Side-chain replacements in a nanobody designed against FliT

The target is the flagellar protein FliT from Enterobacter agglomerans. The site is a largely helical surface near its N terminus that mixes hydrophobic and charged side chains. The binder is a 122-residue nanobody, numbered sequentially along its chain and not by an antibody scheme. All structures and effects on binding described here are computed, and none has been tested by experiment.

Target sequence: MPHNALLQTEDLLASSTELLAFATAEDWVNFGELMPQYMLRLQALCNVCFALNDPDAQAQIKPVMLRLQAQHDAVISHTRNRLDQLSYAVTSLQKSRNTARAYSDF

Starting nanobody: QVQLQESGGGLVQAGGSLRLSCAASGNLSGVFYEGWYRQAPGKEREFVAGIFSSGTTSYADSVKGRFTISRDNAKNTVYLQMNSLKPEDTAVYYCAVLKRRRGSLGGSEEYWGQGTQVTVSS

This is the structural model for those sequences.
């Protein structure tokens, strides 16, 4: 029978996979809807794992937790790259608007 | 909603083999776990084998080494290969999935198949 902590860890890994898919597809609406729930579940999982004292369950969870950490890092990387792209786009739009406004004042 | 269709049950002599199938359809978004459970007459339903979307598998001690769970993602079908069957394996076998519930704190939705009878004669 799967340990409850393993179920929670696997659920969170699946959620992180979904977050990564949304980020990759640039589906920031669905990303933004899932992100808060993911963070709450991550906090809850940390509490459960901190209290866990079953060595067999710990051994089953460890490789899943490592995969979760790797996917979490990939999500951060995608969001950071997107943030940089948006920052460049906003700056460029602002410069173009300022240029167009200067011409219309003439 | 998820719909589950089991197949592959039947009558087999002890030492024989059967392969159960569970075809899943409907809205599979958020499914992270698929498992097999069984219920013998007069007993409570018990865990047999499970597979997570990650590929992690888990088995009840009573079936380790004899049963193998696997998944074909292209067909959305989970298989239970049952080898070296014993009369004690006689039960109705149920397929189940867990689907992550959106928009709520914790919890999952459970979906169950109708069950398929496995009878192992001595």
């Amino acid at each position: 029978m799967p340990h409850n902590a393993l179920l929670q860890t696997e659920d969170l890994l699946a959620s992180s996979t979904e977050l990564l898919a949304f980020a990759t597809a640039e589906d920031w609406v669905n990303f933004g809807e899932l992100m808060p729930q993911y963070m709450l579940r991550l906090q809850a999982l940390c509490n459960v794992c901190f209290a866990l004292n079953d060595p067999d369950a710990q051994a089953q969870i460890k490789p899943v937790m490592l995969r979760l950490q790797a996917q979490h890092d990939a999500v951060i990387s995608h969001t950071r790259n997107r943030l940089d792209q948006l920052s460049y786009a906003v700056t460029s739009l602002q410069k173009s608007r300022n240029t167009a406004r200067a011409y219309s004042d003439f | 909603q998820v719909q589950l269709q089991e197949s592959g049950g039947g009558l087999v002599q002890a030492g024989g083999s059967l392969r159960l199938s569970c075809a899943a359809s409907g809205n599979l978004s958020g499914v992270f776990y698929e498992g097999w459970y069984r219920q013998a007459p007069g007993k409570e339903r018990e865990f047999v084998a499970g597979i997570f979307s990650s590929g992690t598998t888990s088995y009840a001690d009573s079936v380790k080494g004899r049963f193998t769970i696997s998944r074909d993602n292209a067909k959305n079908t989970v298989y239970l290969q049952m080898n070296s069957l014993k009369p004690e394996d006689t039960a109705v076998y149920y397929c189940a999935v867990l689907k992550r519930r959106r928009g709520s704190l914790g919890g999952s939705e459970e979906y169950w198949g109708q069950g398929t009878q496995v009878t192992v004669s001595s």

Each round makes replacements in the nanobody and is compared with the parent sequence, the best design up to that point.

Round 1 tests Glu34Met+Ser104Gly. Glu34 in CDR1 has no persistent contact with FliT, and Ser104 in CDR3 only grazes target Gln37 and Arg41. Predicted affinity is essentially unchanged, and the parent sequence stays. Both new residues remain peripheral, although elsewhere binder Ser58 reaches target Pro2 and binder Arg100 loses its salt bridge to target Asp11.

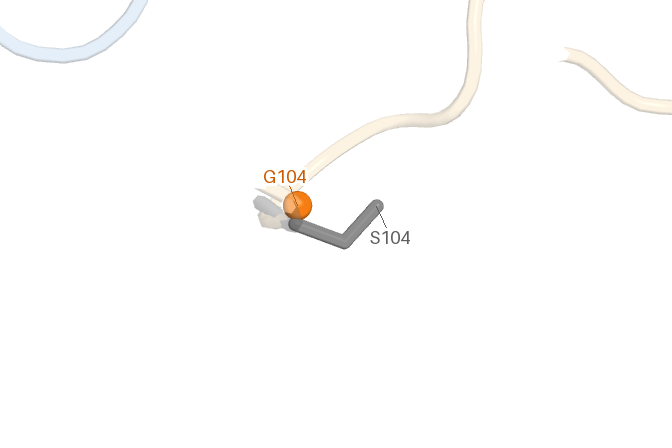
Ser104Gly, with the old side chain in gray and the new in orange; target residues, blue in the close-ups, are too distant to appear here. Here and below, any dashes link polar atoms that lie close in one sampled model; the text follows the consensus of the predictions, so the two can differ.

Round 2 makes the single replacement Ser108Tyr, at a CDR3 serine that has no lasting hold on the target. Predicted affinity is higher, and the variant becomes the parent sequence. Tyr108 lies against target Asp11 and hydrogen-bonds to it, while binder Arg100 gains a hydrogen bond to target Ser15. The longer side chain probably bridges a gap that serine cannot, bringing a donor to the carboxylate.

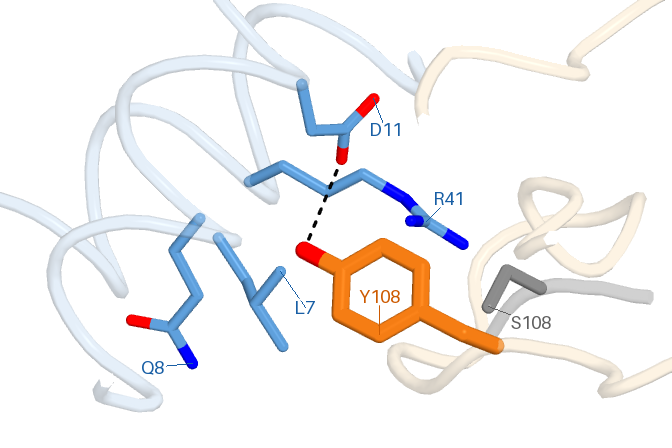
Ser108Tyr with target Leu7, Gln8, Asp11 and Arg41.

Round 3 combines Phe32Tyr+Ser53Asp+Arg102Tyr+Gly107Leu. Phe32 in CDR1 rests on target Leu7, Glu10 and Asp11, while Ser53 in CDR2 and Arg102 and Gly107 in CDR3 brush target Ala14, Gln37 and Arg41, respectively. Predicted affinity is far lower, and the variant cannot be placed reliably on FliT. An added hydroxyl at position 32 or a new negative charge near the acidic helix could be responsible, but the effects cannot be separated.

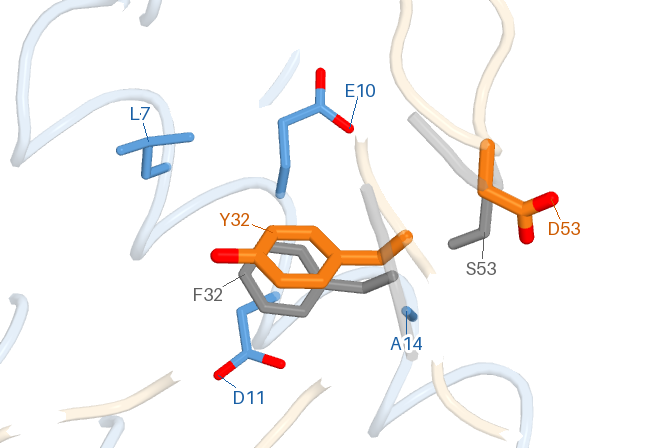
Phe32Tyr and Ser53Asp with target Leu7, Glu10, Asp11 and Ala14.

In round 4 the replacements are Gly30Asn+Ser104Gly+Gly106Ser+Tyr108Ser. Tyr108 holds target Asp11, Gly106 skims target Arg41, and Gly30 and Ser104 make no regular contact. The variant has lower predicted affinity and is dropped. Ser108 no longer reaches Asp11, and binder Arg100 and Arg101 let go of target Arg41; a new salt bridge from binder Arg102 to target Glu18 appears not to compensate. Loss of the tyrosine is a likely contributor, given round 2.

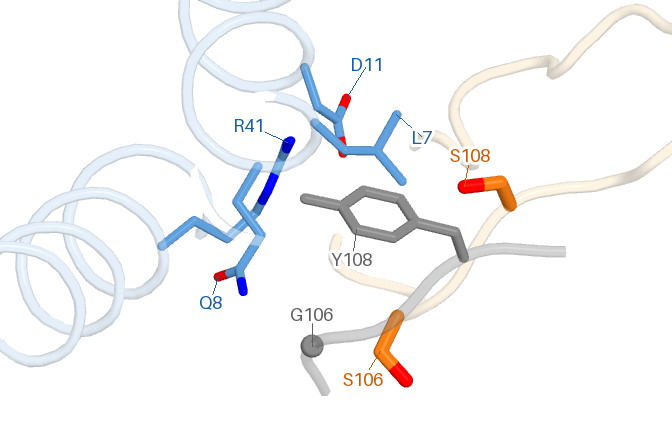
Tyr108Ser and Gly106Ser with target Leu7, Gln8, Asp11 and Arg41.

Round 5 tests Arg100Leu alone. This CDR3 arginine forms salt bridges with target Asp11 and Glu18 and hydrogen bonds with Ser15 and the Asp11 backbone, but also lies against the like-charged target Arg41. Predicted affinity falls sharply, and no dependable complex emerges. Leucine removes the possible repulsion but offers neither charge nor side-chain donors, which suggests that the polar network matters much more.

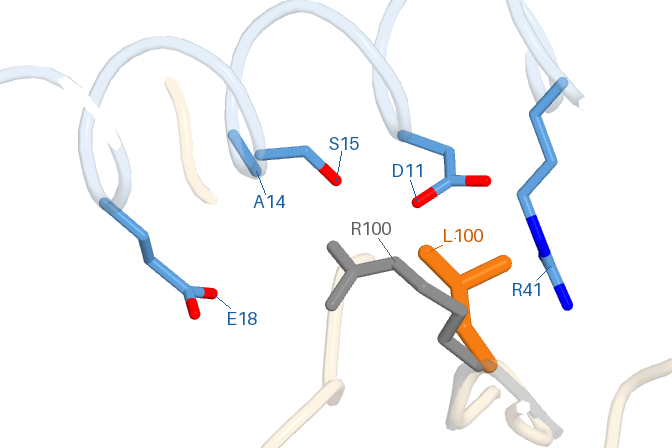
Arg100Leu, overlaid on the parent's pose, with target Asp11, Ala14, Ser15, Glu18 and Arg41.

Round 6 introduces Ser58Asp+Leu98Met+Arg101Pro+Ser104Leu. In CDR3, Leu98 touches target Leu7 and Arg101 makes a backbone hydrogen bond with target Arg41; Ser104 and the CDR2 residue Ser58 are unengaged. The result is higher predicted affinity, and the whole set enters the parent sequence. Asp58 hydrogen-bonds to target Gln60, Met98 meets Met1, Pro101 leans on Arg41, and Leu104 covers Gln37 and Leu40. Binder Arg100 shifts from target Asp11 and Ser15 toward target Leu34 but keeps Glu18. Added nonpolar contact and one less positive charge near Arg41 may both help, though no single replacement can be credited.

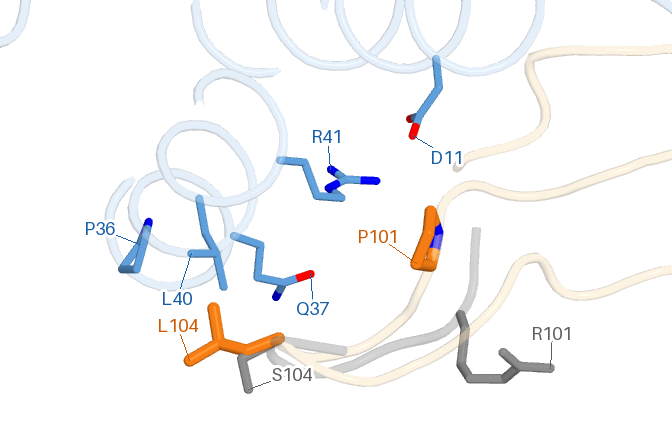
Arg101Pro and Ser104Leu with target Asp11, Pro36, Gln37, Leu40 and Arg41.

Round 7 examines Asp58Thr, replacing the aspartate that hydrogen-bonds to target Gln60. Predicted affinity is about the same, so Asp58 is retained. Threonine makes only glancing contact with target Pro2 and Gln60. The hydrogen bond thus seems dispensable, and is unlikely to explain the gain in round 6.

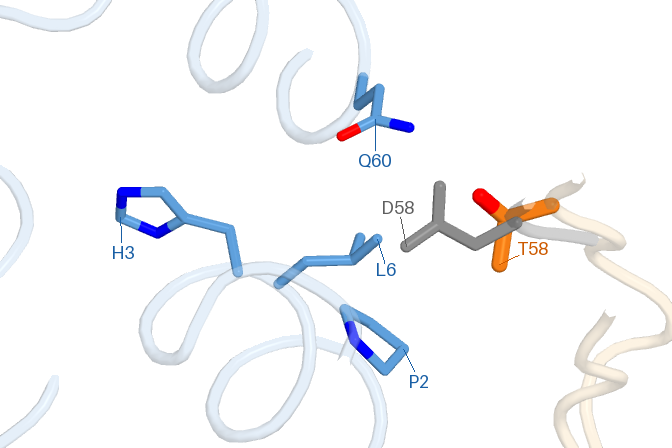
Asp58Thr with target Pro2, His3, Leu6 and Gln60.

Round 8 pairs Phe32Trp+Phe52Met. Phe32 covers target Leu7, Glu10 and Asp11, and Phe52 in CDR2 lies across target Pro2, Leu6, Leu7 and Glu10. The pair gives much lower predicted affinity, with no trustworthy binding geometry. Tryptophan may be too large, or flexible methionine a poor substitute for a flat ring; either could upset the shared fit around Leu7.

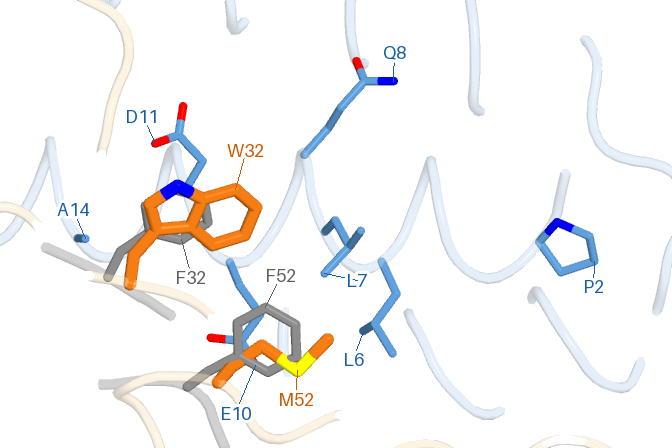
Phe32Trp and Phe52Met with target Pro2, Leu6, Leu7, Glu10 and Asp11.

Round 9 applies Phe32His+Asp58His+Pro101Tyr+Glu110Met. Phe32 sits over target Leu7 and the nearby acidic residues, Asp58 bonds to target Gln60, Pro101 abuts target Arg41, and Glu110 in CDR3 just reaches target Met1. Predicted affinity is far lower, and the binder's placement is uncertain. A smaller, polar histidine may cover Leu7 poorly, but the accompanying replacements could equally be at fault.

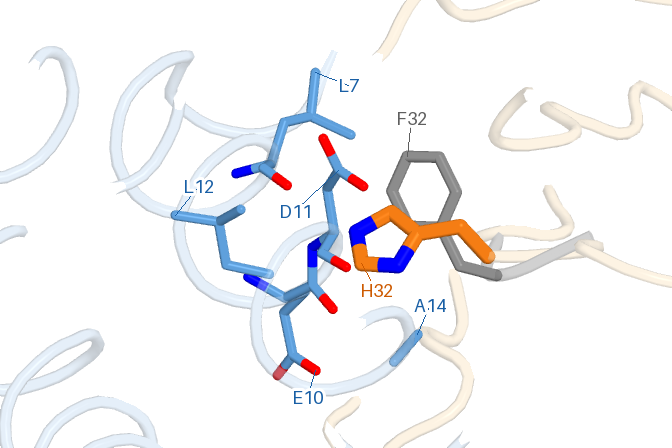
Phe32His, overlaid on the parent's pose, with target Leu7, Glu10, Asp11 and Ala14.

Round 10 consists of Phe52Ala+Thr57Asp+Arg102Lys+Gly103Glu. Phe52 spans target Pro2, Leu6, Leu7 and Glu10, Thr57 in CDR2 is free of the target, and Arg102 and Gly103 lightly touch target Gln37. A large drop in predicted affinity follows. Ala52 keeps only Glu10, and the other new residues make little or no contact. Uncovering the hydrophobic patch is the most plausible cause, although the added negative charges may contribute.

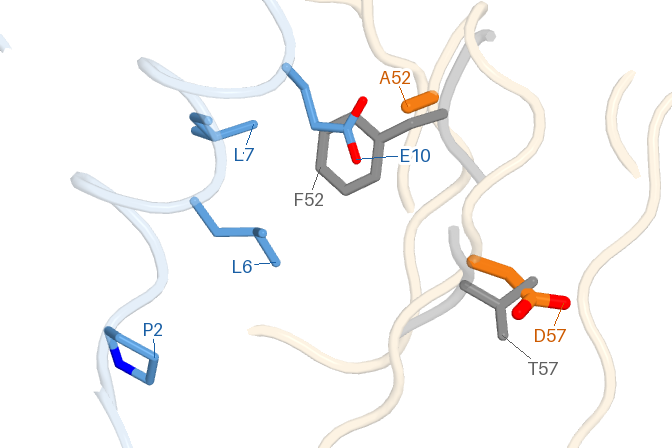
Phe52Ala and Thr57Asp with target Pro2, Leu6, Leu7 and Glu10.

Round 11 tries Tyr108Arg, where the tyrosine lies against target Asp11 and hydrogen-bonds to it. There is no appreciable change in predicted affinity, and the parent sequence keeps tyrosine. Arg108 forms a salt bridge with Asp11 and rests along target Leu7. Taken with the serine variants, this suggests that the position needs reach and a hydrogen-bond donor more than a ring.

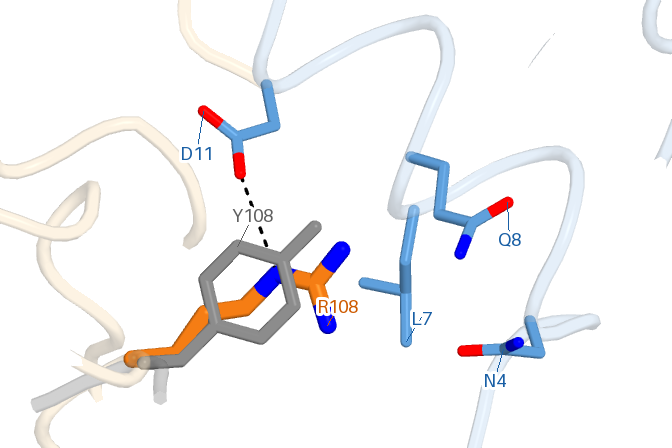
Tyr108Arg with target Asn4, Leu7, Gln8 and Asp11.

Round 12 makes the replacement Ser54Arg in CDR2. The serine hydrogen-bonds to target Glu10 and, through a backbone interaction, to target Arg67. Predicted affinity is much lower, and modeling yields no convincing complex. Arginine could in principle pair with Glu10, but it is probably too bulky here and would bring a positive charge close to Arg67.

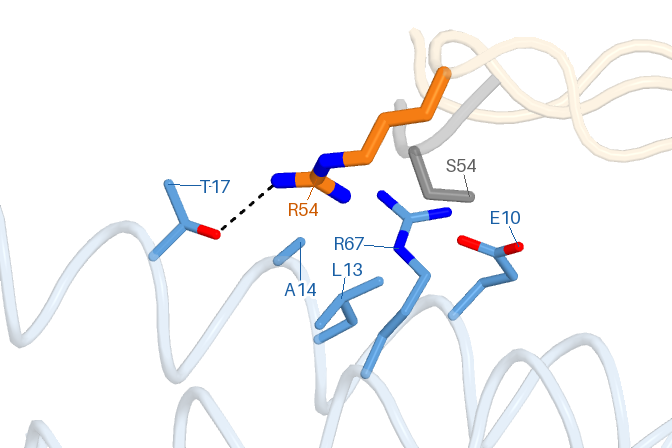
Ser54Arg with target Glu10, Leu13, Ala14, Thr17 and Arg67.

Round 13 brings together Phe32Gly+Tyr33Met+Asp58Trp+Arg100Glu. The CDR1 rings Phe32 and Tyr33 between them contact target Pro2, Leu7, Glu10 and Asp11; Asp58 bonds to target Gln60; and Arg100 pairs with target Glu18 and touches target Leu34. Predicted affinity drops steeply, leaving the orientation unresolved. Charge reversal opposite Glu18 is a likely cause, given round 5, but the lost rings and the bulky tryptophan may add to it.

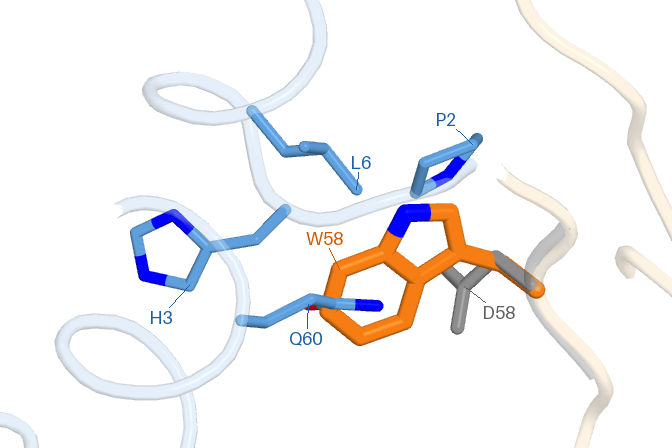
Asp58Trp, overlaid on the parent's pose, with target Pro2, His3, Leu6 and Gln60.

Round 14 tests Ser29Tyr+Glu34Met, at CDR1 positions that both lack stable target contacts. Predicted affinity is higher, and both replacements are carried forward. Tyr29 lies against target Glu18 and hydrogen-bonds to it, while binder Arg100 regains contact with target Asp11 and Ser15. Met34 remains unengaged and was part of a neutral pair in round 1, so the tyrosine is the likelier source of the gain, though it is not tested alone.

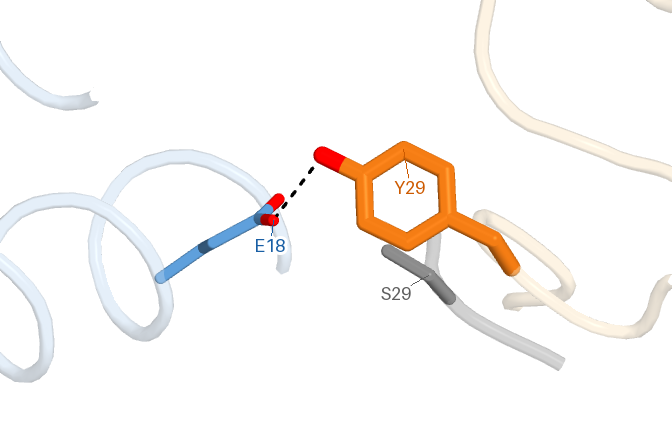
Ser29Tyr with target Glu18.

Round 15 introduces Ser54Glu in place of the serine that hydrogen-bonds to target Glu10. Far lower affinity is predicted, without a well-defined complex. Glutamate would set one carboxylate against another. Since arginine also fares badly, the shared problem is probably a long, charged side chain where a small hydroxyl fits.

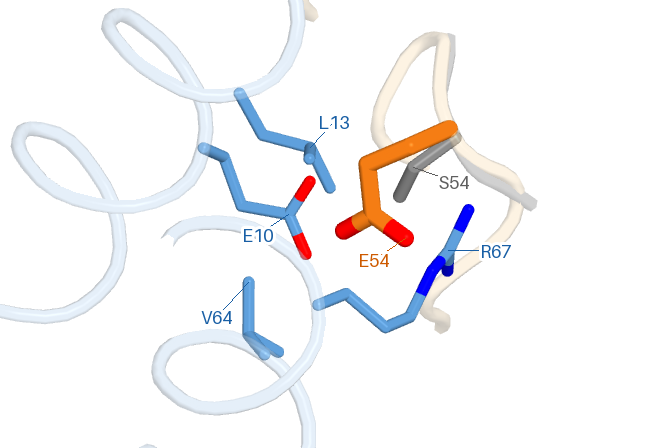
Ser54Glu, overlaid on the parent's pose, with target Glu10, Leu13, Val64 and Arg67.

Round 16 combines Tyr33Phe+Thr57Ile. Tyr33 touches target Pro2, whereas Thr57 has no consistent partner. Predicted affinity is lower, so the parent sequence stands. Neither new residue engages FliT, and binder Phe32, Phe52 and Met98 lose contact with target Leu7, Pro2 and Met1, respectively. The N-terminal end of the interface appears to loosen, but the contacts do not reveal which replacement causes this.

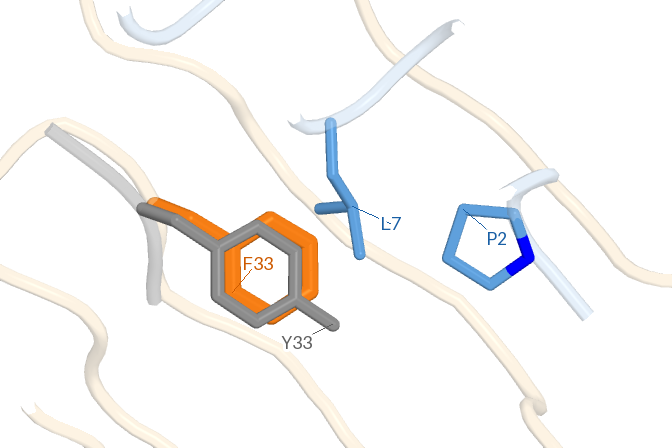
Tyr33Phe with target Pro2 and Leu7.

Round 17 tests Tyr29Ser+Phe52Tyr. Tyr29 bonds to target Glu18, and Phe52 covers target Pro2, Leu6, Leu7 and Glu10. The variant shows lower predicted affinity and is not kept. Ser29 falls short of Glu18, Tyr52 retains the patch except for Pro2, and binder Pro101 leaves target Arg41. Both the lost hydrogen bond and a hydroxyl added near nonpolar residues may contribute.

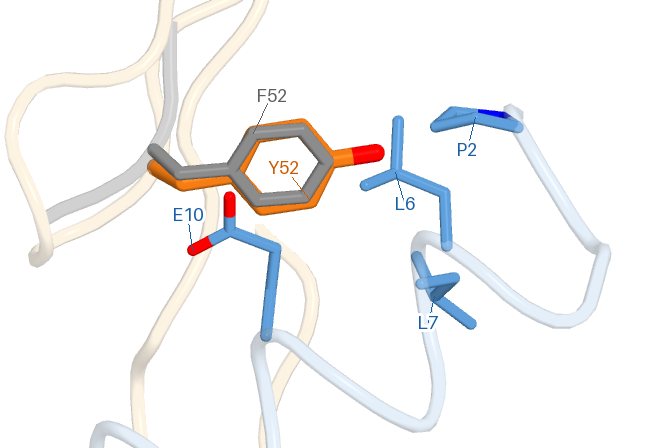
Phe52Tyr with target Pro2, Leu6, Leu7 and Glu10.

The best design overall is that of round 14, carrying Ser29Tyr+Glu34Met+Ser58Asp+Leu98Met+Arg101Pro+Ser104Leu+Ser108Tyr. Its predicted affinity is far higher than that of the starting nanobody, and its interface is modeled with moderate confidence.

Final nanobody: QVQLQESGGGLVQAGGSLRLSCAASGNLYGVFYMGWYRQAPGKEREFVAGIFSSGTTDYADSVKGRFTISRDNAKNTVYLQMNSLKPEDTAVYYCAVMKRPRGLLGGYEEYWGQGTQVTVSS

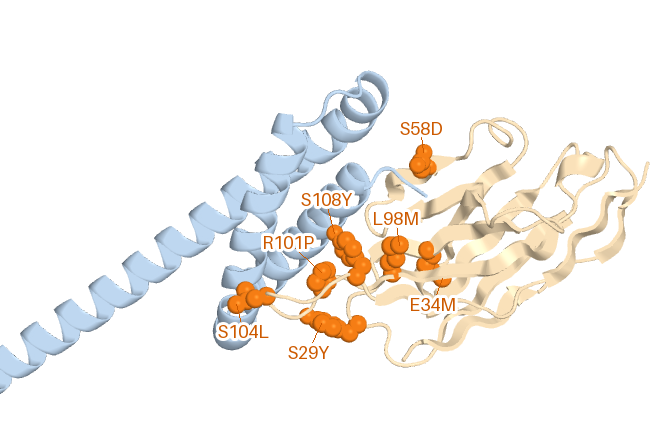
The final complex, with FliT in pale blue, the nanobody in pale orange and side chains that differ from the start as orange spheres.

The predictions favor a binder that covers the target's nonpolar N-terminal residues and supplies hydrogen-bond donors to the acidic residues that follow. Binder Phe32 and Phe52 cover target Leu7 and its surroundings, supported by binder Tyr33, Tyr37, Phe47 and Met98 around target Met1 and Pro2. Target Glu10 is served by the small hydroxyls of binder Ser54 and Thr56. Target Asp11 suits a long donor at position 108, either tyrosine or arginine, and target Glu18 suits binder Arg100, probably aided by Tyr29. Binder Pro101 and Leu104 add nonpolar contact along target Pro36, Gln37, Leu40 and Arg41, while position 58 accepts aspartate or threonine.

The predictions argue against long, charged residues at position 54, loss of the arginine at 100 and a short side chain at 108. Every variant altering Phe32, Tyr33 or Phe52 also has lower predicted affinity, so these rings are best retained, although each was changed only alongside other residues.